# Side-chain changes at the interface of a nanobody and a cyclic nucleotide-binding domain

The target is a cyclic nucleotide-binding domain-containing protein from unclassified Elusimicrobiota. Its site spans β-strands, adjoining loops and helices, including the C-terminal helix. The binder is a 122-residue nanobody (VHH). All structures and outcomes are computed, with none measured in the laboratory.

Target sequence: MAIKPTLKNLFFDKEFEEKVKFLQNIPIFEGLNKGALGKITGIIYSKKYAADEIIFEEGKVGKALFIVSSGEVAIHKATGENDSKILAKLGPGSFFGEMALLEELPRSATAKTTQETTLFLIYKVKFDWFMERDPRVGLKVIFNLAKVLSARLRETSEFFAKTL

Starting nanobody: QVQLVESGGGSVQPGESLRLSCQASGRDSGFNIMAWYRQAPGKQRELVARISRSGTTKYGDSAWGRFTISRDNTRNTVYLQMTSLNVEDTAVYYCNGRQPLRDMPWLIDEYWGRGTQVTVSS

Co-folded model of the target and the binder:
């Protein structure tokens, strides 16, 4: 009887459902139904990182958006030779580096894990390909990204108002 | 890399004036907001004045009417003109600069100078 393929199918179905449930709660995928999210999983790469592993370095051109599936990422800004400060720590459900989907600019900070971490990645090349193949789902994702950028700009403006 | 260097501190008598300067240097040293803070012995650090890149200012209660903040964006320098100084103005004065990260603008980059001593005594 098909023992291995049956167990693999059940495992893939469960893993797929868990991934879709997780993605539903990410703001850039807000309002996407399960069918649309299923298509999005087709351009997502999953990568495991050890503790204290560099994800990307300050000054390098960004190529991907990152979503924290598990673990923790710290954003570091260089302050001197061999010195840095931590600007944020990002846990599961957070995403960062999203501007790489829109712009080809150098990273302003270094992203580094603080513990064993699993990230979901969307590369710009894959995102652009997806936008051409499924422009209806792509439009929803882009609109959601615009809303996120708007909210983040508002948070920055409010931060300056509060800390003055 | 980025450095804030204060100058112009010193000892003066009550009623006299001082002008503090802070020069920002290094890559990306054109801060959106520059500010002066001070910390007197036994007291918490407090805002003296802040100024945006466009020239919008805000003053702390202790500075209002006596101190003037200004900045020169071409030299990346912020100034604090202090007049009618009194003993309560004795403190270490710190320069501060803030700006968002370019590609993660919801994160704020912030730097402090080492401070300059102002002493007002007869």
């Amino acid at each position: 009887m098909a023992i291995k393929p049956t167990l693999k199918n059940l495992f893939f179905d469960k893993e797929f459902e868990e991934k879709v449930k997780f993605l539903q709660n990410i703001p850039i995928f807000e309002g996407l139904n399960k069918g649309a999210l299923g298509k999005i999983t087709g351009i997502i790469y999953s990568k495991k990182y050890a503790a204290d592993e560099i994800i990307f370095e300050e000054g390098k051109v960004g190529k991907a958006l990152f979503i924290v599936s598990s673990g923790e990422v710290a954003i570091h800004k260089a302050t001197g030779e061999n010195d840095s400060k931590i600007l944020a720590k990002l846990g599961p459900g957070s995403f960062f580096g999203e501007m790489a989907l829109l712009e080809e600019l150098p990273r302003s900070a270094t992203a580094k894990t603080t513990q064993e971490t699993t990230l979901f990645l969307i590369y710009k090349v894959k995102f652009d390909w997806f936008m051409e193949r499924d422009p209806r789902v792509g439009l929803k994702v882009i609109f959601n990204l615009a809303k996120v950028l708007s909210a983040r700009l508002r948070e920055t403006s409010e931060f300056f108002a509060k800390t003055l | 890399q980025v450095q804030l260097v204060e100058s112009g501190g010193g000892s003066v008598q009550p009623g006299e004036s001082l002008r503090l300067s802070c020069q920002a240097s290094g890559r990306d040293s054109g801060f959106n907001i520059m500010a002066w803070y001070r910390q007197a012995p036994g007291k918490q650090r407090e805002l003296v004045a802040r100024i945006s890149r466009s020239g919008t200012t805000k003053y702390g209660d202790s500075a209002w009417g006596r101190f003037t903040i200004s900045r020169d964006n071409t030299r990346n320098t912020v100034y604090l003109q202090m007049t009618s100084l009194n003993v309560e103005d004795t403190a270490v004065y710190y320069c501060n600069g803030r700006q968002p990260l370019r590609d993660m603008p919801w994160l704020i980059d912030e730097y402090w100078g080492r401070g300059t001593q102002v002493t007002v005594s007869s």

Numbering is sequential along each chain and follows no antibody scheme. Each round modifies the current lead, the best design so far.

## Round 1: Leu101Tyr

Binder Leu101, in CDR3, rests against target Lys77, Leu87 and Ser108. Predicted engagement of the target by the Leu101Tyr variant wanes sharply, and the change is dropped. No reliable pose emerges, possibly because the ring is too bulky for this space.

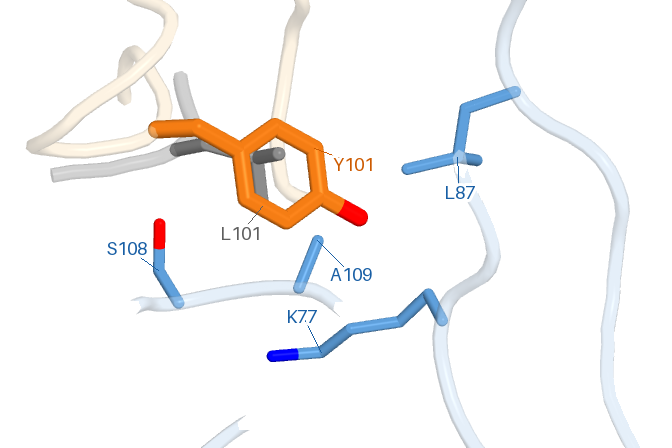
Leu101Tyr, with the old side chain in gray, the new in orange and target Lys77, Leu87, Ser108 and Ala109 in blue. Throughout, dashed lines are the polar contacts of just the one model drawn; the description keeps to bonds found in a majority of the models.

## Round 2: Pro105Phe

Binder Pro105, in CDR3, hydrogen-bonds through its backbone to target Thr156. Pro105Phe is predicted to be affinity-enhancing and is kept. Phenylalanine retains the bond and reaches target Met99, Leu149, Arg152 and Leu153, while binder Met104 gains contact with target Phe56. The ring probably fills a largely hydrophobic pocket that proline leaves empty.

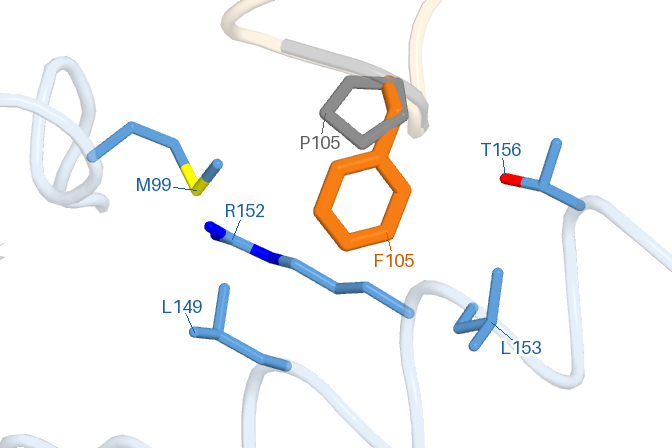
Pro105Phe with target Met99, Leu149, Arg152, Leu153 and Thr156.

## Round 3: Asn32Trp and Leu107Ile

Binder Asn32 (CDR1) contacts target Phe160, and binder Leu107 (CDR3) contacts target Ile75 and Ala88. After Asn32Trp and Leu107Ile, the modelled affinity is higher, and both carry forward. Each keeps its partners, and isoleucine adds target Leu87. Binder Trp106 and Asp109 gain target Phe96 and Leu87, respectively, while binder Leu101 loses target Lys77. Better nonpolar packing is plausible, but neither change can be credited alone.

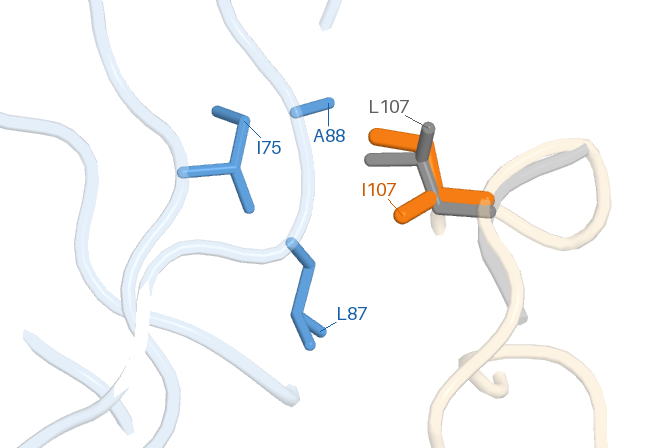
Leu107Ile with target Ile75, Leu87 and Ala88.

## Round 4: Trp32Gln and Pro100Ile

Binder Trp32 and Pro100 (CDR3) both lie against target Phe160, with proline also meeting target Thr156. Set against the current lead, the Trp32Gln/Pro100Ile variant is a much weaker predicted binder and is discarded. Both new residues contact only target Phe160, and binder Phe105 loses target Met99. Losing the aromatic surface, proline's restraint on the loop, or both may be responsible.

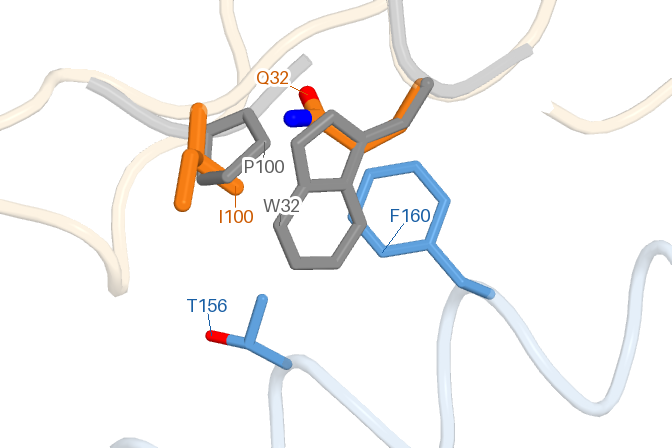
Trp32Gln and Pro100Ile with target Thr156 and Phe160.

## Round 5: Ser52Asp and Arg98Leu

Binder Ser52 (CDR2) contacts target Leu164, while binder Arg98 (CDR3) only grazes target Phe160 and Thr163. For predicted binding, Ser52Asp with Arg98Leu is beneficial, and both join the lead. Aspartate stays on target Leu164, and leucine settles against target Phe160. Leucine likely suits that ring, although its contribution is not isolated.

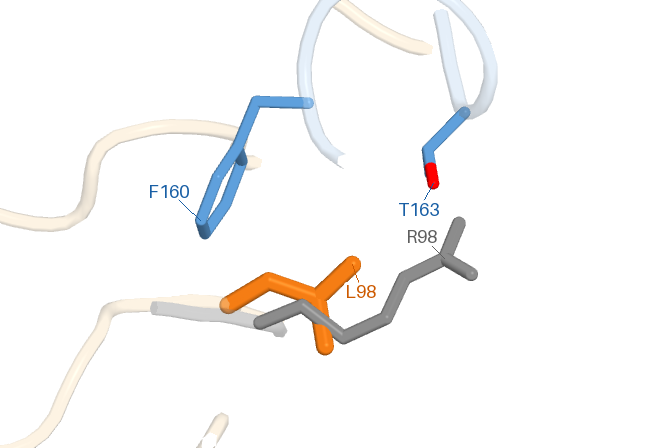
Arg98Leu with target Phe160 and Thr163.

## Round 6: Tyr111Thr

Binder Tyr111, in CDR3, brushes target Lys77 and Lys85. Computed engagement by the Tyr111Thr variant is essentially unchanged, so the lead keeps tyrosine. Threonine skims target Lys85, and binder Gln1 gains a hydrogen bond to the backbone of target Gly80. The position appears peripheral.

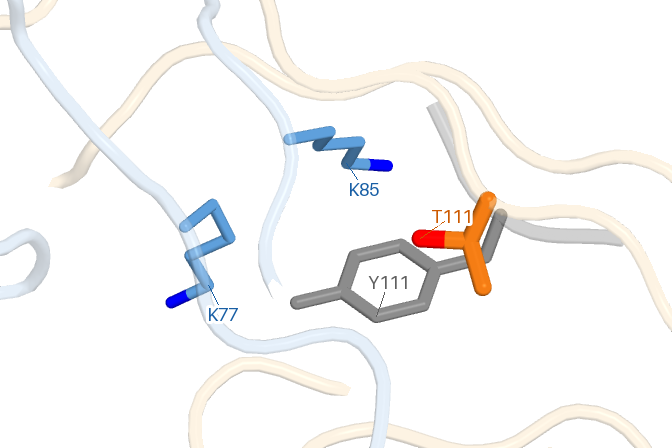
Tyr111Thr with target Lys77 and Lys85.

## Round 7: Ile107Trp and Asp109Tyr

In CDR3, binder Ile107 sits on target Ile75, Leu87 and Ala88, while binder Asp109 forms a salt bridge with target Lys85 and touches target Leu87. After Ile107Trp and Asp109Tyr, the expected affinity is far lower, and neither is retained. The complex cannot be modelled with confidence. Crowding against the strands and loss of the charge pair are both possible causes.

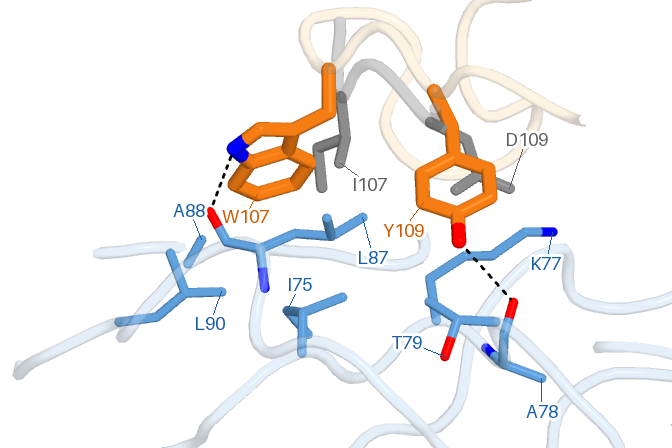
Ile107Trp and Asp109Tyr with target residues including Ile75, Lys77, Leu87 and Ala88.

## Round 8: Phe105Asp

Binder Phe105 lies among target Met99, Leu149, Arg152 and Leu153. Phe105Asp is classed as affinity-lowering in the prediction, so phenylalanine stays. Aspartate keeps only the backbone bond to target Thr156. Binder Pro100, Arg102 and Asp103 gain contacts, but these apparently cannot offset replacing a well-packed ring with a short, charged group.

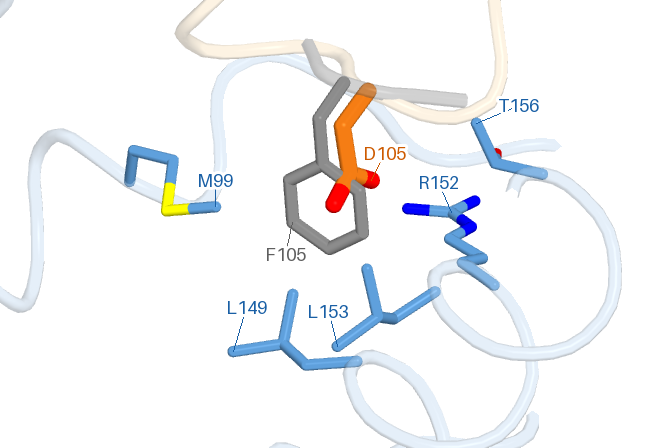
Phe105Asp with target Met99, Leu149, Arg152, Leu153 and Thr156.

## Round 9: Ile51Tyr and Leu101Tyr

Binder Ile51 (CDR2) scarcely reaches target Leu164, and binder Leu101 now contacts target Leu87, Ser108 and Ala109. Compared with the current lead, the Ile51Tyr/Leu101Tyr variant is predicted to bind far more weakly and is set aside. Its placement is uncertain. Round 1 suggests that Leu101Tyr could explain the loss, leaving the effect of Ile51Tyr unknown.

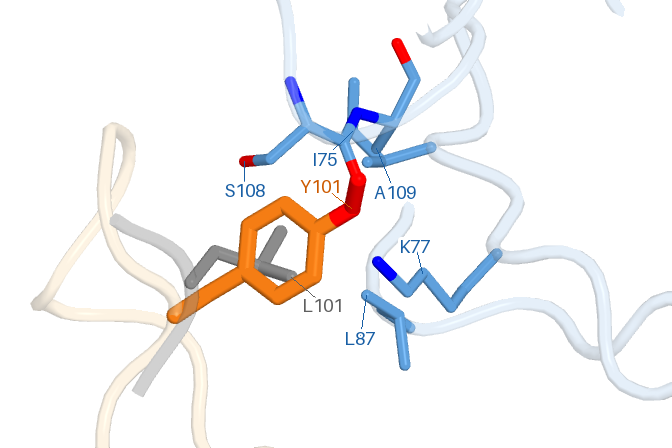
Leu101Tyr with target Ile75, Lys77, Leu87, Ser108 and Ala109.

## Round 10: Arg102Ser and Ile108Phe

In CDR3, the backbone of binder Arg102 hydrogen-bonds to target Ser108, and binder Ile108 leans on target Phe159 and Phe160. For modelled binding, Arg102Ser with Ile108Phe is detrimental, and the lead stands. Those interactions survive, and binder Phe108, Trp32 and Pro100 each gain target Thr156. The contacts do not explain the decline.

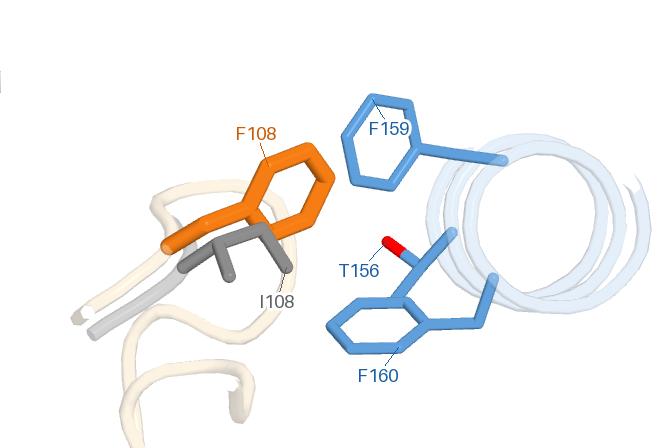
Ile108Phe with target Thr156, Phe159 and Phe160.

## Round 11: Phe105Tyr and Trp106Glu

Binder Phe105 occupies its helical pocket, and its CDR3 neighbor Trp106 contacts target Phe96, Glu98 and Arg152. Predicted engagement by the Phe105Tyr/Trp106Glu variant falls steeply, and both changes are dropped. No dependable pose results. Glutamate removes a broad nonpolar surface and may repel target Glu98, but this round cannot separate the two changes.

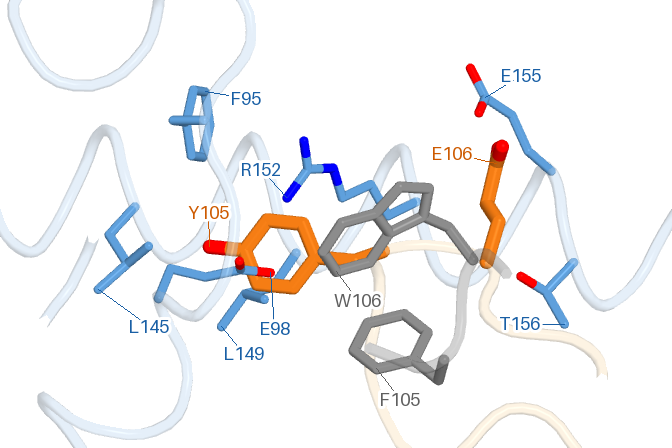
Phe105Tyr and Trp106Glu, overlaid on the current lead's pose, with target residues including Phe95, Glu98, Leu149 and Arg152.

## Round 12: Leu98Pro

Binder Leu98 rests on target Phe160. Leu98Pro is predicted to be strongly affinity-lowering and is not kept. Proline still meets that ring and binder Pro100 gains target Thr156, but binder Ile33 and Thr56 lose target Thr163 and Leu164, respectively. Proline may distort the base of CDR3 and shift the neighboring loops on the target.

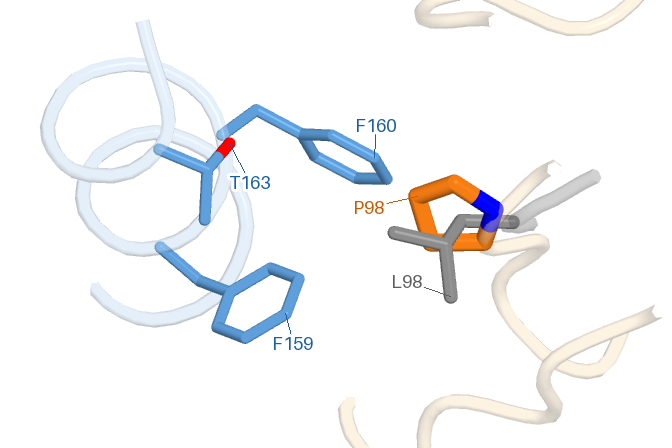
Leu98Pro with target Phe159, Phe160 and Thr163.

## Round 13: Lys58Asn

Binder Lys58, in CDR2, contacts target Leu164. After Lys58Asn, the computed affinity is higher, and the variant becomes the current lead. Asparagine preserves the contact and adds a hydrogen bond to that residue's backbone, probably because its shorter amide side chain is well placed to reach it.

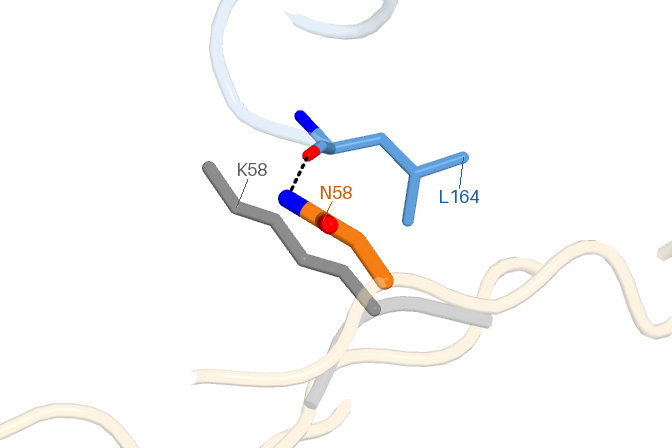
Lys58Asn with target Leu164.

## Round 14: Phe105Tyr

Binder Phe105 contacts target Met99, Leu149, Arg152 and Leu153 and bonds through its backbone to target Thr156. The Phe105Tyr variant, set against the current lead, is a roughly equivalent predicted binder, so phenylalanine remains. Tyrosine keeps these interactions and adds a hydrogen bond to the backbone of target Leu149, which may just repay the cost of burying its hydroxyl. This tolerance points to Trp106Glu as the likely cause of the loss in round 11.

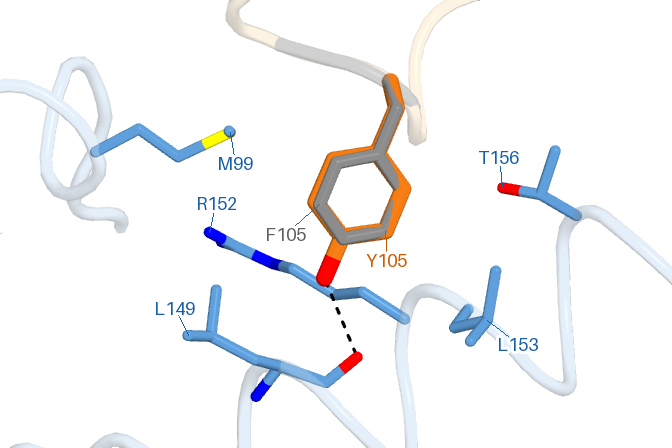
Phe105Tyr with target Met99, Leu149, Arg152, Leu153 and Thr156.

## Round 15: Arg50Tyr and Leu101Ser

Binder Arg50 (CDR2) lies against target Thr163 and Leu164, hydrogen-bonding to the former's backbone, and binder Leu101 contacts target Leu87, Ser108 and Ala109. For predicted binding, Arg50Tyr with Leu101Ser is severely detrimental, and the pair is rejected. Without a trustworthy pose, the cause could be loss of the arginine's hydrogen bond, the leucine's packing, or both.

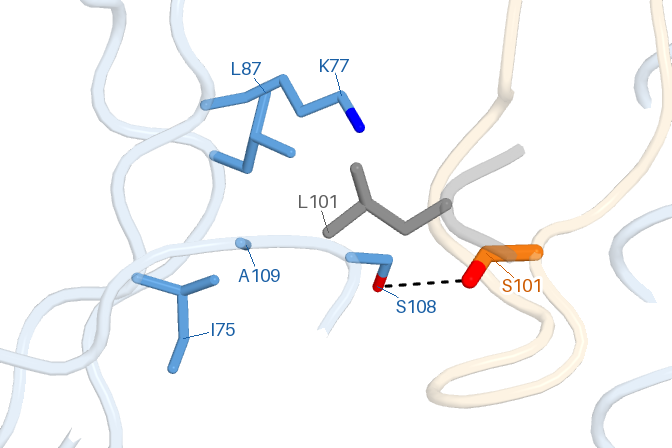
Leu101Ser with target Ile75, Lys77, Leu87, Ser108 and Ala109.

## Final design and the target's preferences

The best design is the lead from round 13, carrying Asn32Trp, Ser52Asp, Lys58Asn, Arg98Leu, Pro105Phe and Leu107Ile. It is predicted to bind far better than the starting nanobody, with a confidently modelled interface.

Final nanobody: QVQLVESGGGSVQPGESLRLSCQASGRDSGFWIMAWYRQAPGKQRELVARIDRSGTTNYGDSAWGRFTISRDNTRNTVYLQMTSLNVEDTAVYYCNGLQPLRDMFWIIDEYWGRGTQVTVSS

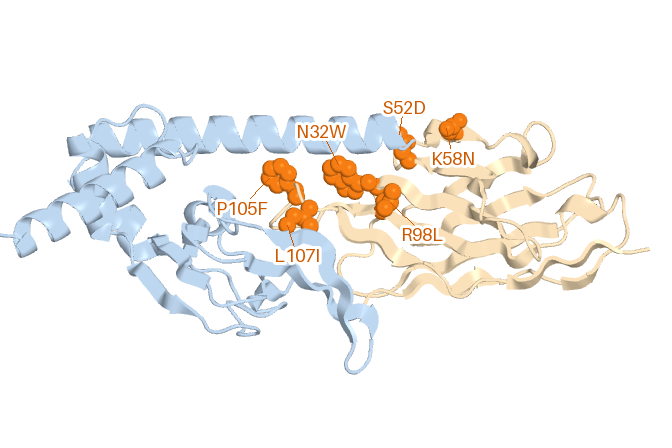
The final complex, with the target in pale blue, the binder in pale orange and side chains that differ from the start as orange spheres.

The predictions favor a largely hydrophobic CDR3 contact surface. Binder position 105 suits phenylalanine or tyrosine in the helical pocket, with tryptophan beside it at 106. Binder Leu101, Met104 and Ile107 cover the strands with medium-sized nonpolar side chains, while binder Trp32, Ile33, Leu98, Pro100 and Ile108 surround target Phe160.

Polar contacts complete the modelled interface. Binder Asp103 and Asp109 pair with target Arg107 and Lys85, respectively, and binder Arg50 and Asn58 hydrogen-bond to the backbone at the target's C-terminal end. Of these, only Asn58 is tested in isolation.

The predictions disfavor tyrosine at binder position 101, aspartate at 105 and proline at 98. Paired changes also argue, less certainly, against glutamate at 106, large aromatic rings at 107 and 109, and replacing Trp32 together with Pro100, Arg50 together with Leu101, or Arg102 together with Ile108.